The surface covered by this 65-residue minibinder was a stretch of β-strands, with an adjoining helix and loop, on the single-stranded DNA-binding protein of Veillonella sp.

Target: MNEVYLMGNLTKDVEIRYTKTNKMVCTYTVACSERFIAGDGTEKEVTAFVNCVSWNYDAEKVVHGKKGNRIMLNGRINTRSYEDSNNNKHYVTEVITKNVVLDTFKSNSTGDFESFGNDNKSEEVPF

Starting binder: DSEELEREQRRLMYKFLRVIMKKKNAKAGISEGETEKEIKRLEKELKNMSNAEMFDVLVELSRQQ

Predicted complex (target, then binder):
Amino acid sequence: MNEVYLMGNLTKDVEIRYTKTNKMVCTYTVACSERFIAGDGTEKEVTAFVNCVSWNYDAEKVVHGKKGNRIMLNGRINTRSYEDSNNNKHYVTEVITKNVVLDTFKSNSTGDFESFGNDNKSEEVPF
Amino acid sequence: DSEELEREQRRLMYKFLRVIMKKKNAKAGISEGETEKEIKRLEKELKNMSNAEMFDVLVELSRQQ
């Protein structure tokens, strides 16, 4: 069994790449915080920074992800290694997502965007 | 398409509800039977919420651990 559940915030904008076979890949990091009471009675906070990879359909769910966006996901832990140009071996631990929900549920239009608007109508931010 | 995506998103959010509640109640010594009843009640309440509202509820529940 290899299953992970993460809830937290994006540390930076989602990075988008495409493979030679036109598969979409999104990479990002989720900050996951936990609070606990230390032995002296004070509240402490620990944050884990987890690298995540989303493919194809899951990648499409996160392509517009921006720093600070709330996110929840499940997936599996993947471990791999590579050698850099100096023959140093590097180990990477990441979560390959199975399901993702990026918090982009804007309830009332996007009134927090600045527009270059020169017109009373409508187009507050071109996309 | 977008209706299918919304259903998938809600399915994941219900899985998070179960994980959060089982972990919280196990720590409090609450039985699995009572936990299941509580989860079912919450699922009914969340059914009438928007995805944004449901996301907010899950975040708050996770902070209460």

The binder began with helices 1 and 3 against the target. Each mutant was made from the best design so far, which I call the template. All structures and binding outcomes were computational estimates, and none was measured.

## Mutant 1

F to R at position 16, F to L at 55 and D to E at 56 were predicted to compromise binding severely. In the template, binder F16 and F55 both lay against target M72 and its neighbours, while D56 formed a salt bridge with target R70. The mutant had no reliable pose, so I can only infer that putting a charge on this largely nonpolar patch contributed.

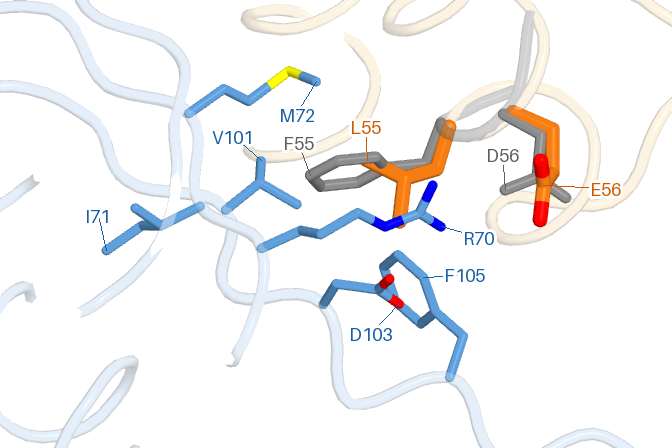
F to L at 55 and D to E at 56 overlaid on the template's pose near target R70, M72 and V101, with old side chains gray, new ones orange and target residues blue. The close-ups each come from a single predicted structure, whose polar contacts are dashed; a bond that most other predictions lack is treated as absent in the text.

## Mutant 2

The complex bearing L to Y at position 12, F to Y at 16 and D to Y at 56 was predicted to be far looser than the template's. Binder L12 had nestled among target M72, N74 and N99 to V101, where a tyrosine may not have fitted. The acid facing target R70 was also gone, and without a dependable pose the cause stayed open.

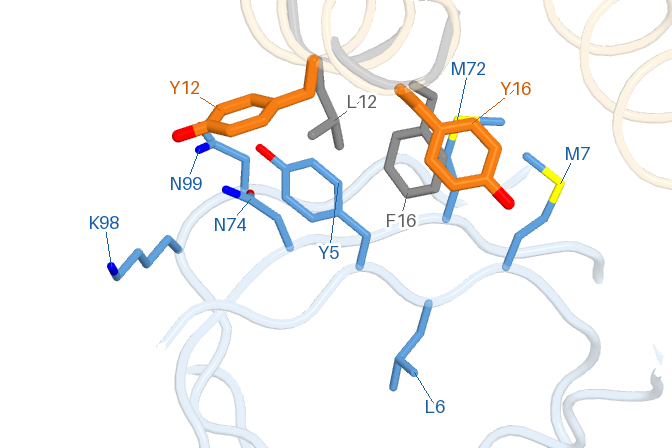
F to Y at 16 and L to Y at 12 overlaid on the template's pose near target Y5, M72 and N99.

## Mutant 3

In the model, L to D at position 5, N to F at 51 and F to W at 55 left the binder about as sticky as before. Binder D5 traded packing on target K61 for a hydrogen bond to Y57, and binder F51 stayed against target F105. The tryptophan kept all the old ring's partners and added target L102, suggesting room for a larger aromatic. The template was kept.

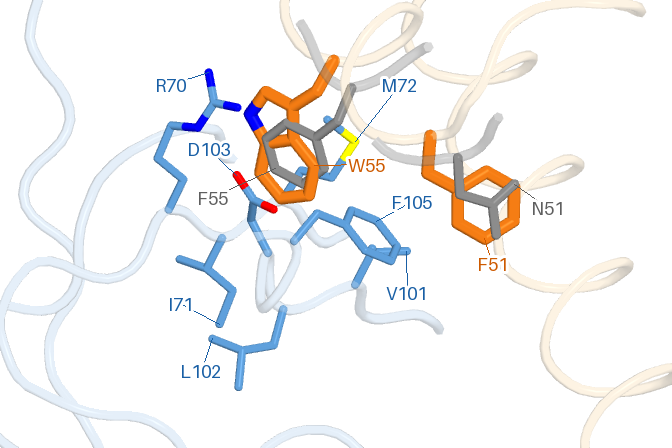
F to W at 55 and N to F at 51 beside target M72, L102 and F105.

## Mutant 4

Relative to the template, L to Q at position 12, F to H at 16 and F to M at 55 were predicted to disfavor complex formation. Binder Q12 retained only target N99, and binder M55 lost target I71 and V101 while reaching F105. The histidine hydrogen-bonded to the backbone of target L73, but this and some new packing elsewhere apparently could not replace the lost hydrophobic contact.

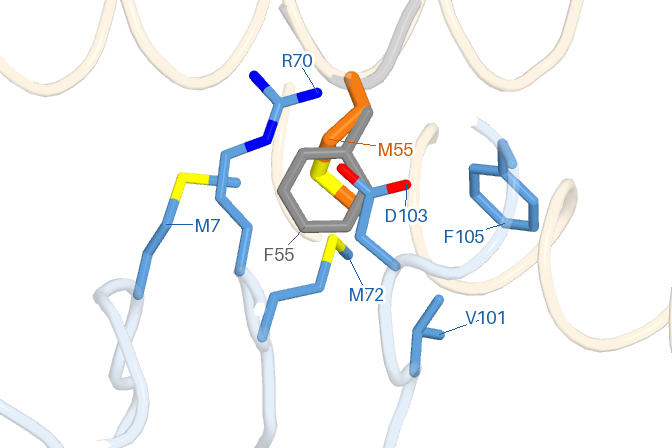
F to M at 55 near target R70, M72 and F105, with the template overlaid on the mutant's pose.

## Mutant 5

By the calculation, E to Q at position 8, F to L at 16 and A to G at 52 appeared neutral for binding, and they were not kept. Binder Q8 still hydrogen-bonded to target Y57 but lost the salt bridge to K61. Binder L16 covered less of the sheet yet held target Y5 and M72, so an aromatic ring seemed dispensable there.

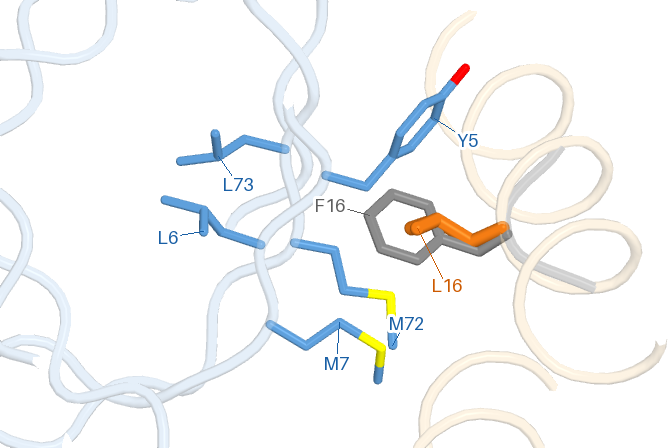
F to L at 16 beside target Y5, M7 and M72.

## Mutant 6

With L to M at position 5, Q to W at 9 and L to K at 12, the predicted complex was much looser. The original side chains had rested on target K61, V101 and the patch around M72, respectively. No credible pose emerged. Burying lysine's charge in place of binder L12 was a plausible cost, though the bulky tryptophan may also have interfered.

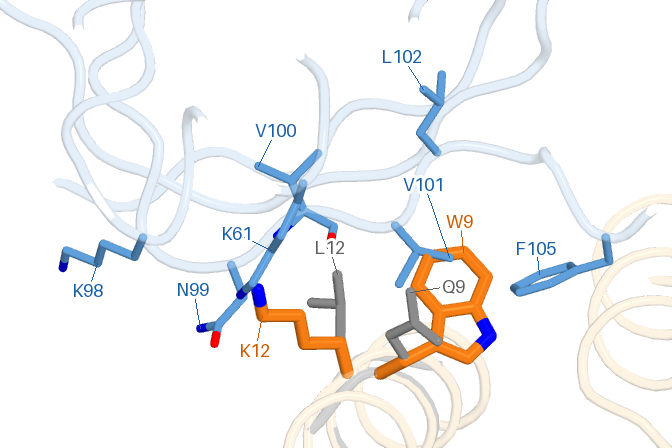
L to K at 12 and Q to W at 9 overlaid on the template's pose near target N99, V100 and V101.

## Mutant 7

R to K at position 10, D to E at 56 and R to Q at 63 made the modelled binder far less sticky. Binder R10 had no consistent partner, and R63 had sat near the like-charged target R35, so neither looked costly to replace. That cast suspicion on lengthening the acid paired with target R70, but the mutant could not be placed reliably enough to check.

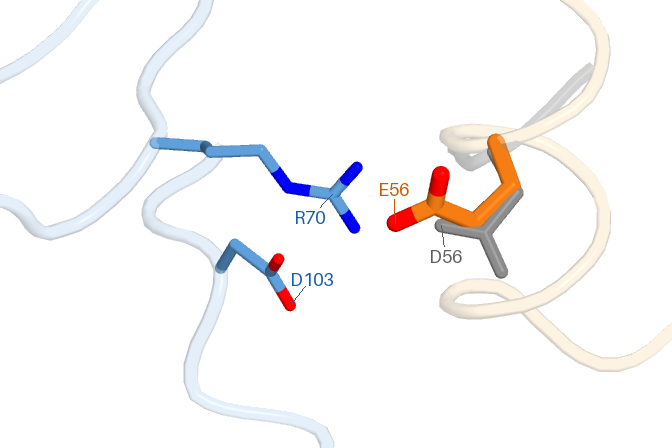
D to E at 56 overlaid on the template's pose near target R70 and D103.

## Mutant 8

Compared with the template, Q to E at position 9, F to M at 16 and S to A at 62 were predicted to favor complex formation, and this mutant became the template. Binder M16 lay against target Y5, M7 and M72, while binder L12 gained target L73. Contacts at positions 9 and 62 were unchanged. Flexible methionine may have fitted the sheet better, although its effect was not isolated.

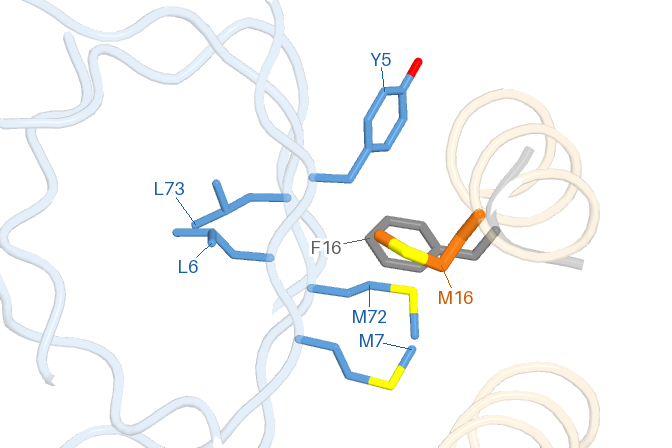
F to M at 16 beside target Y5, M7, M72 and L73.

## Mutant 9

V to I at position 59 and Q to Y at 65 sharply weakened predicted binding. Binder V59 had leaned on target R70, whereas the isoleucine met target M7 instead. The terminal tyrosine only grazed target E34 and R35. Losing support for R70 might have mattered, but these small changes did not fully explain so large a drop.

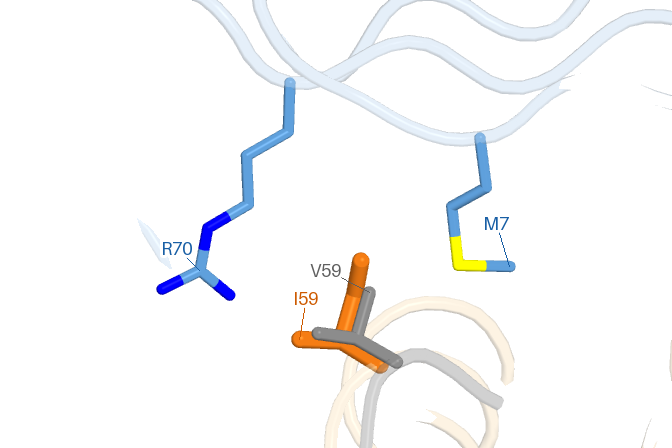
V to I at 59 with target M7 and R70.

## Mutant 10

The complex carrying L to N at position 5, F to I at 55 and D to E at 56 was expected to be far looser than the template's. No trustworthy pose was found. Binder L5 had touched target K61, and binder F55 and D56 had both engaged target R70. A branched isoleucine and a longer acid may have disturbed that shared site.

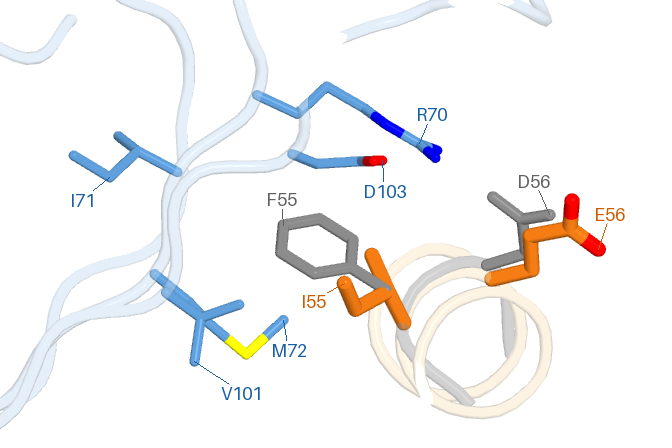
F to I at 55 and D to E at 56 overlaid on the template's pose near target R70, M72 and D103.

## Mutant 11

As modelled, E to K at position 8 and E to A at 9 rendered the binder less sticky. Binder A9 still touched target V101, but binder K8 lost both the hydrogen bond to target Y57 and the salt bridge to K61. Placing a positive charge near the target's lysine seemed the likelier problem.

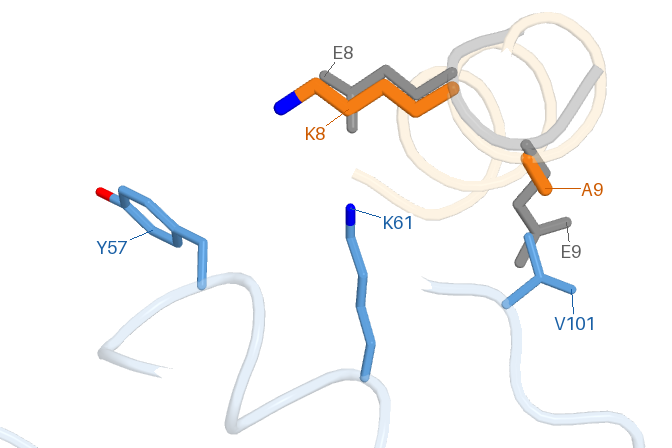
E to K at 8 and E to A at 9 beside target Y57, K61 and V101.

## Mutant 12

Against the template, E to R at position 4 and A to G at 52 were computed to favor binding, and both were carried forward. Binder E4 had lacked a stable partner, while the arginine lay against target Y57, as arginine often does with aromatic rings. Binder G52 merely brushed target F105. The new packing offered the simpler explanation, though arginine was never tested alone.

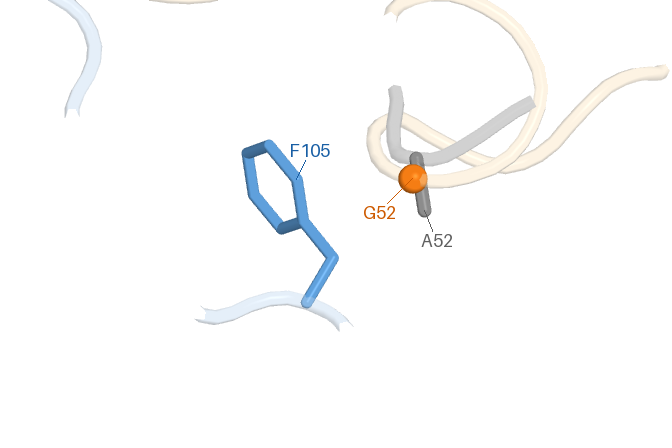
A to G at 52 beside target F105.

## Mutant 13

D to S at position 1, K to Q at 15 and A to Y at 28 boosted predicted binding, giving a new template. Binder S1 skimmed target Y57, binder Q15 skimmed target Y5 and N74, and the new tyrosine made no lasting contact. Binder E8 gained a backbone hydrogen bond with target N99, so the benefit may have been indirect; the substituted residues' own contacts explained little.

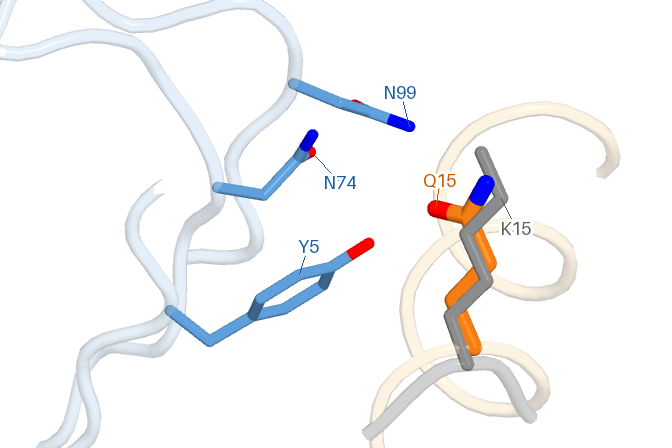
K to Q at 15 near target Y5, N74 and N99.

## Mutant 14

With R to Y at position 4, G to F at 52 and D to Y at 56, the complex was predicted to be much looser and had no well-defined pose. The substitutions removed the arginine on target Y57 and the acid paired with target R70. Two large rings on helix 3 may also have crowded the target's loop around D103 and F105.

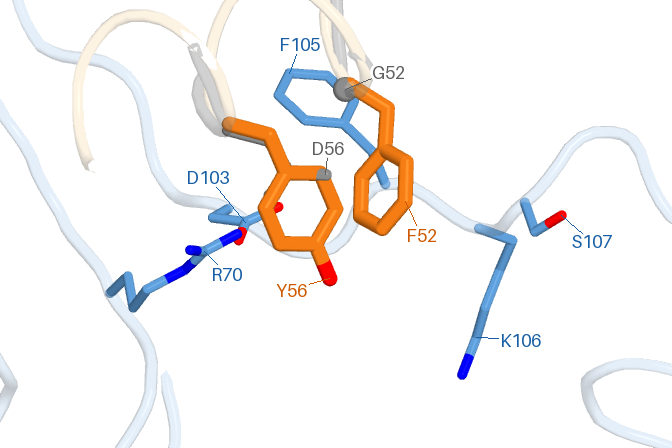
D to Y at 56 and G to F at 52 overlaid on the template's pose near target R70, D103 and F105.

## Mutant 15

E to Q at position 9 and Y to F at 14 made the binder stickier in the prediction, and both entered the template. The restored glutamine touched target V101 and F105 just as glutamate had, and neither ring at binder position 14 steadily met the target. A neutral amide might have suited those nonpolar neighbours better, but the contacts did not settle it.

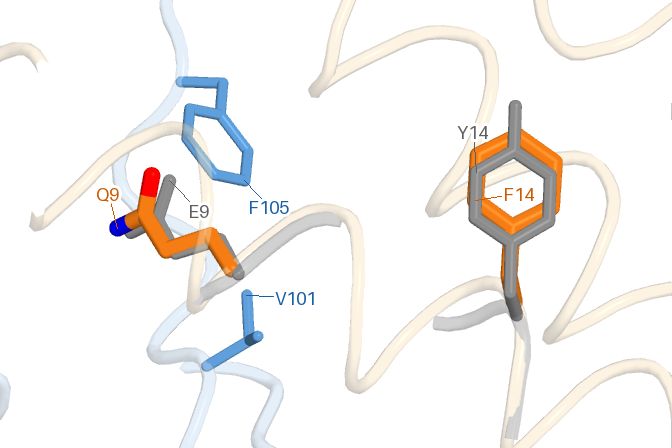
E to Q at 9 and Y to F at 14 with target V101 and F105.

## Mutant 16

Relative to the template, E to R at position 8 and F to Q at 55 were predicted to disfavor complex formation strongly. The binder adopted a different pose, with R8 only glancing off target residues such as R70 and D103, and binder Q55 holding nothing consistently. Reversing the charge facing target K61 while removing the ring on target M72 probably unseated both helices.

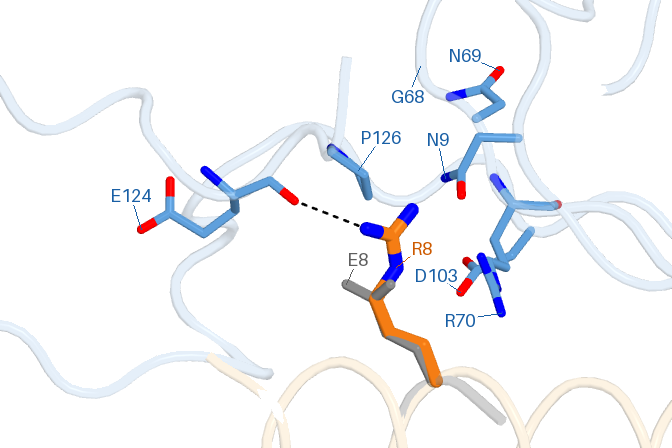
E to R at 8 near target N69, R70 and D103, with the template overlaid on the mutant's pose.

## Mutant 17

In the calculation, F to V at position 55 and V to R at 59 badly compromised binding. Binder V55 kept target M72 and D103 but no longer reached R70, I71 or V101. Binder R59 put a positive charge against target R70, and the salt bridge from binder K23 to target E34 disappeared. Lost packing and repulsion could both have contributed.

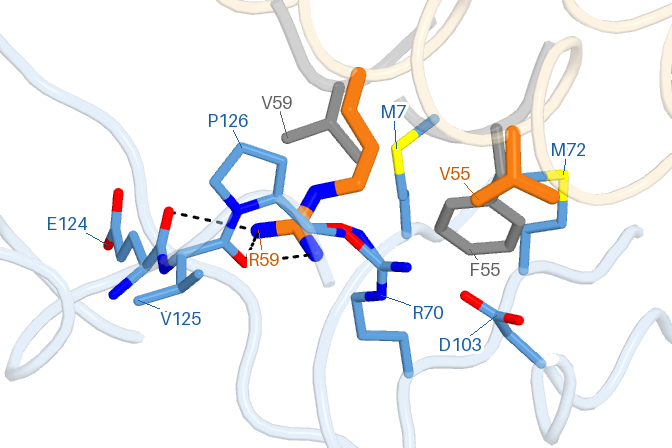
F to V at 55 and V to R at 59 beside target R70, M72 and D103.

## Mutant 18

The complex bearing I to V at position 20 and Q to N at 64 was predicted to be about as tight as the template's, so neither was kept. The shorter side chains gave up faint contacts with target M7 and R35, and binder R63 lost a backbone hydrogen bond with that same arginine. These contacts apparently counted for little.

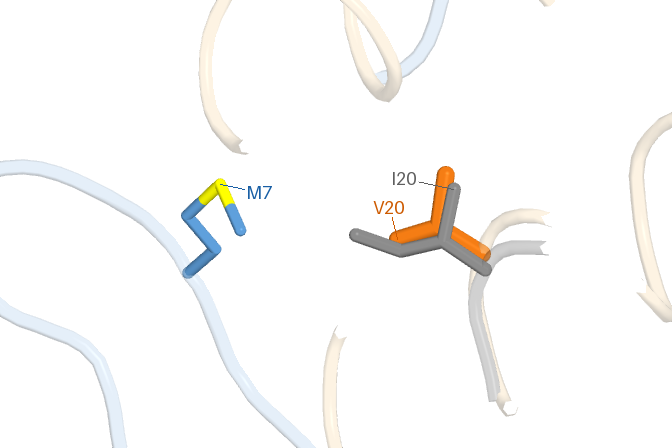
I to V at 20 near target M7.

## What the predictions favored

The best design was mutant 15, with far better predicted binding than the starting binder and a confidently modelled interface.

Final binder: SSERLEREQRRLMFQMLRVIMKKKNAKYGISEGETEKEIKRLEKELKNMSNGEMFDVLVELARQQ

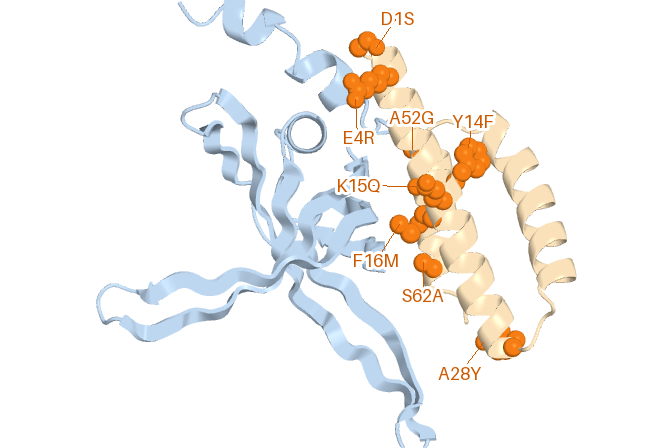
The whole final complex, with the target pale blue, the binder pale orange and side chains that differ from the start as orange spheres.

The predictions favored hydrophobic side chains at binder positions 12, 16 and 55, gathered around target M72. That meant leucine at 12, methionine at 16 (with phenylalanine and leucine also workable), and a large aromatic at 55, where phenylalanine and tryptophan both appeared to fit.

Around that core, they favored binder E8 opposite target K61, although glutamine seemed tolerable, and binder R4 against target Y57. Target R70 was best served by the binder's short acid D56 together with V59. Every mutant replacing D56, even with glutamate, fared far worse.

Since substitutions always came in groups, these preferences remained inferences. On the binder, the predictions argued against polar or charged residues at 12, arginine, histidine or tyrosine at 16, nonaromatic residues at 55, replacing the aspartate at 56, and positive charges at 8 or 59, where the target already presented its own.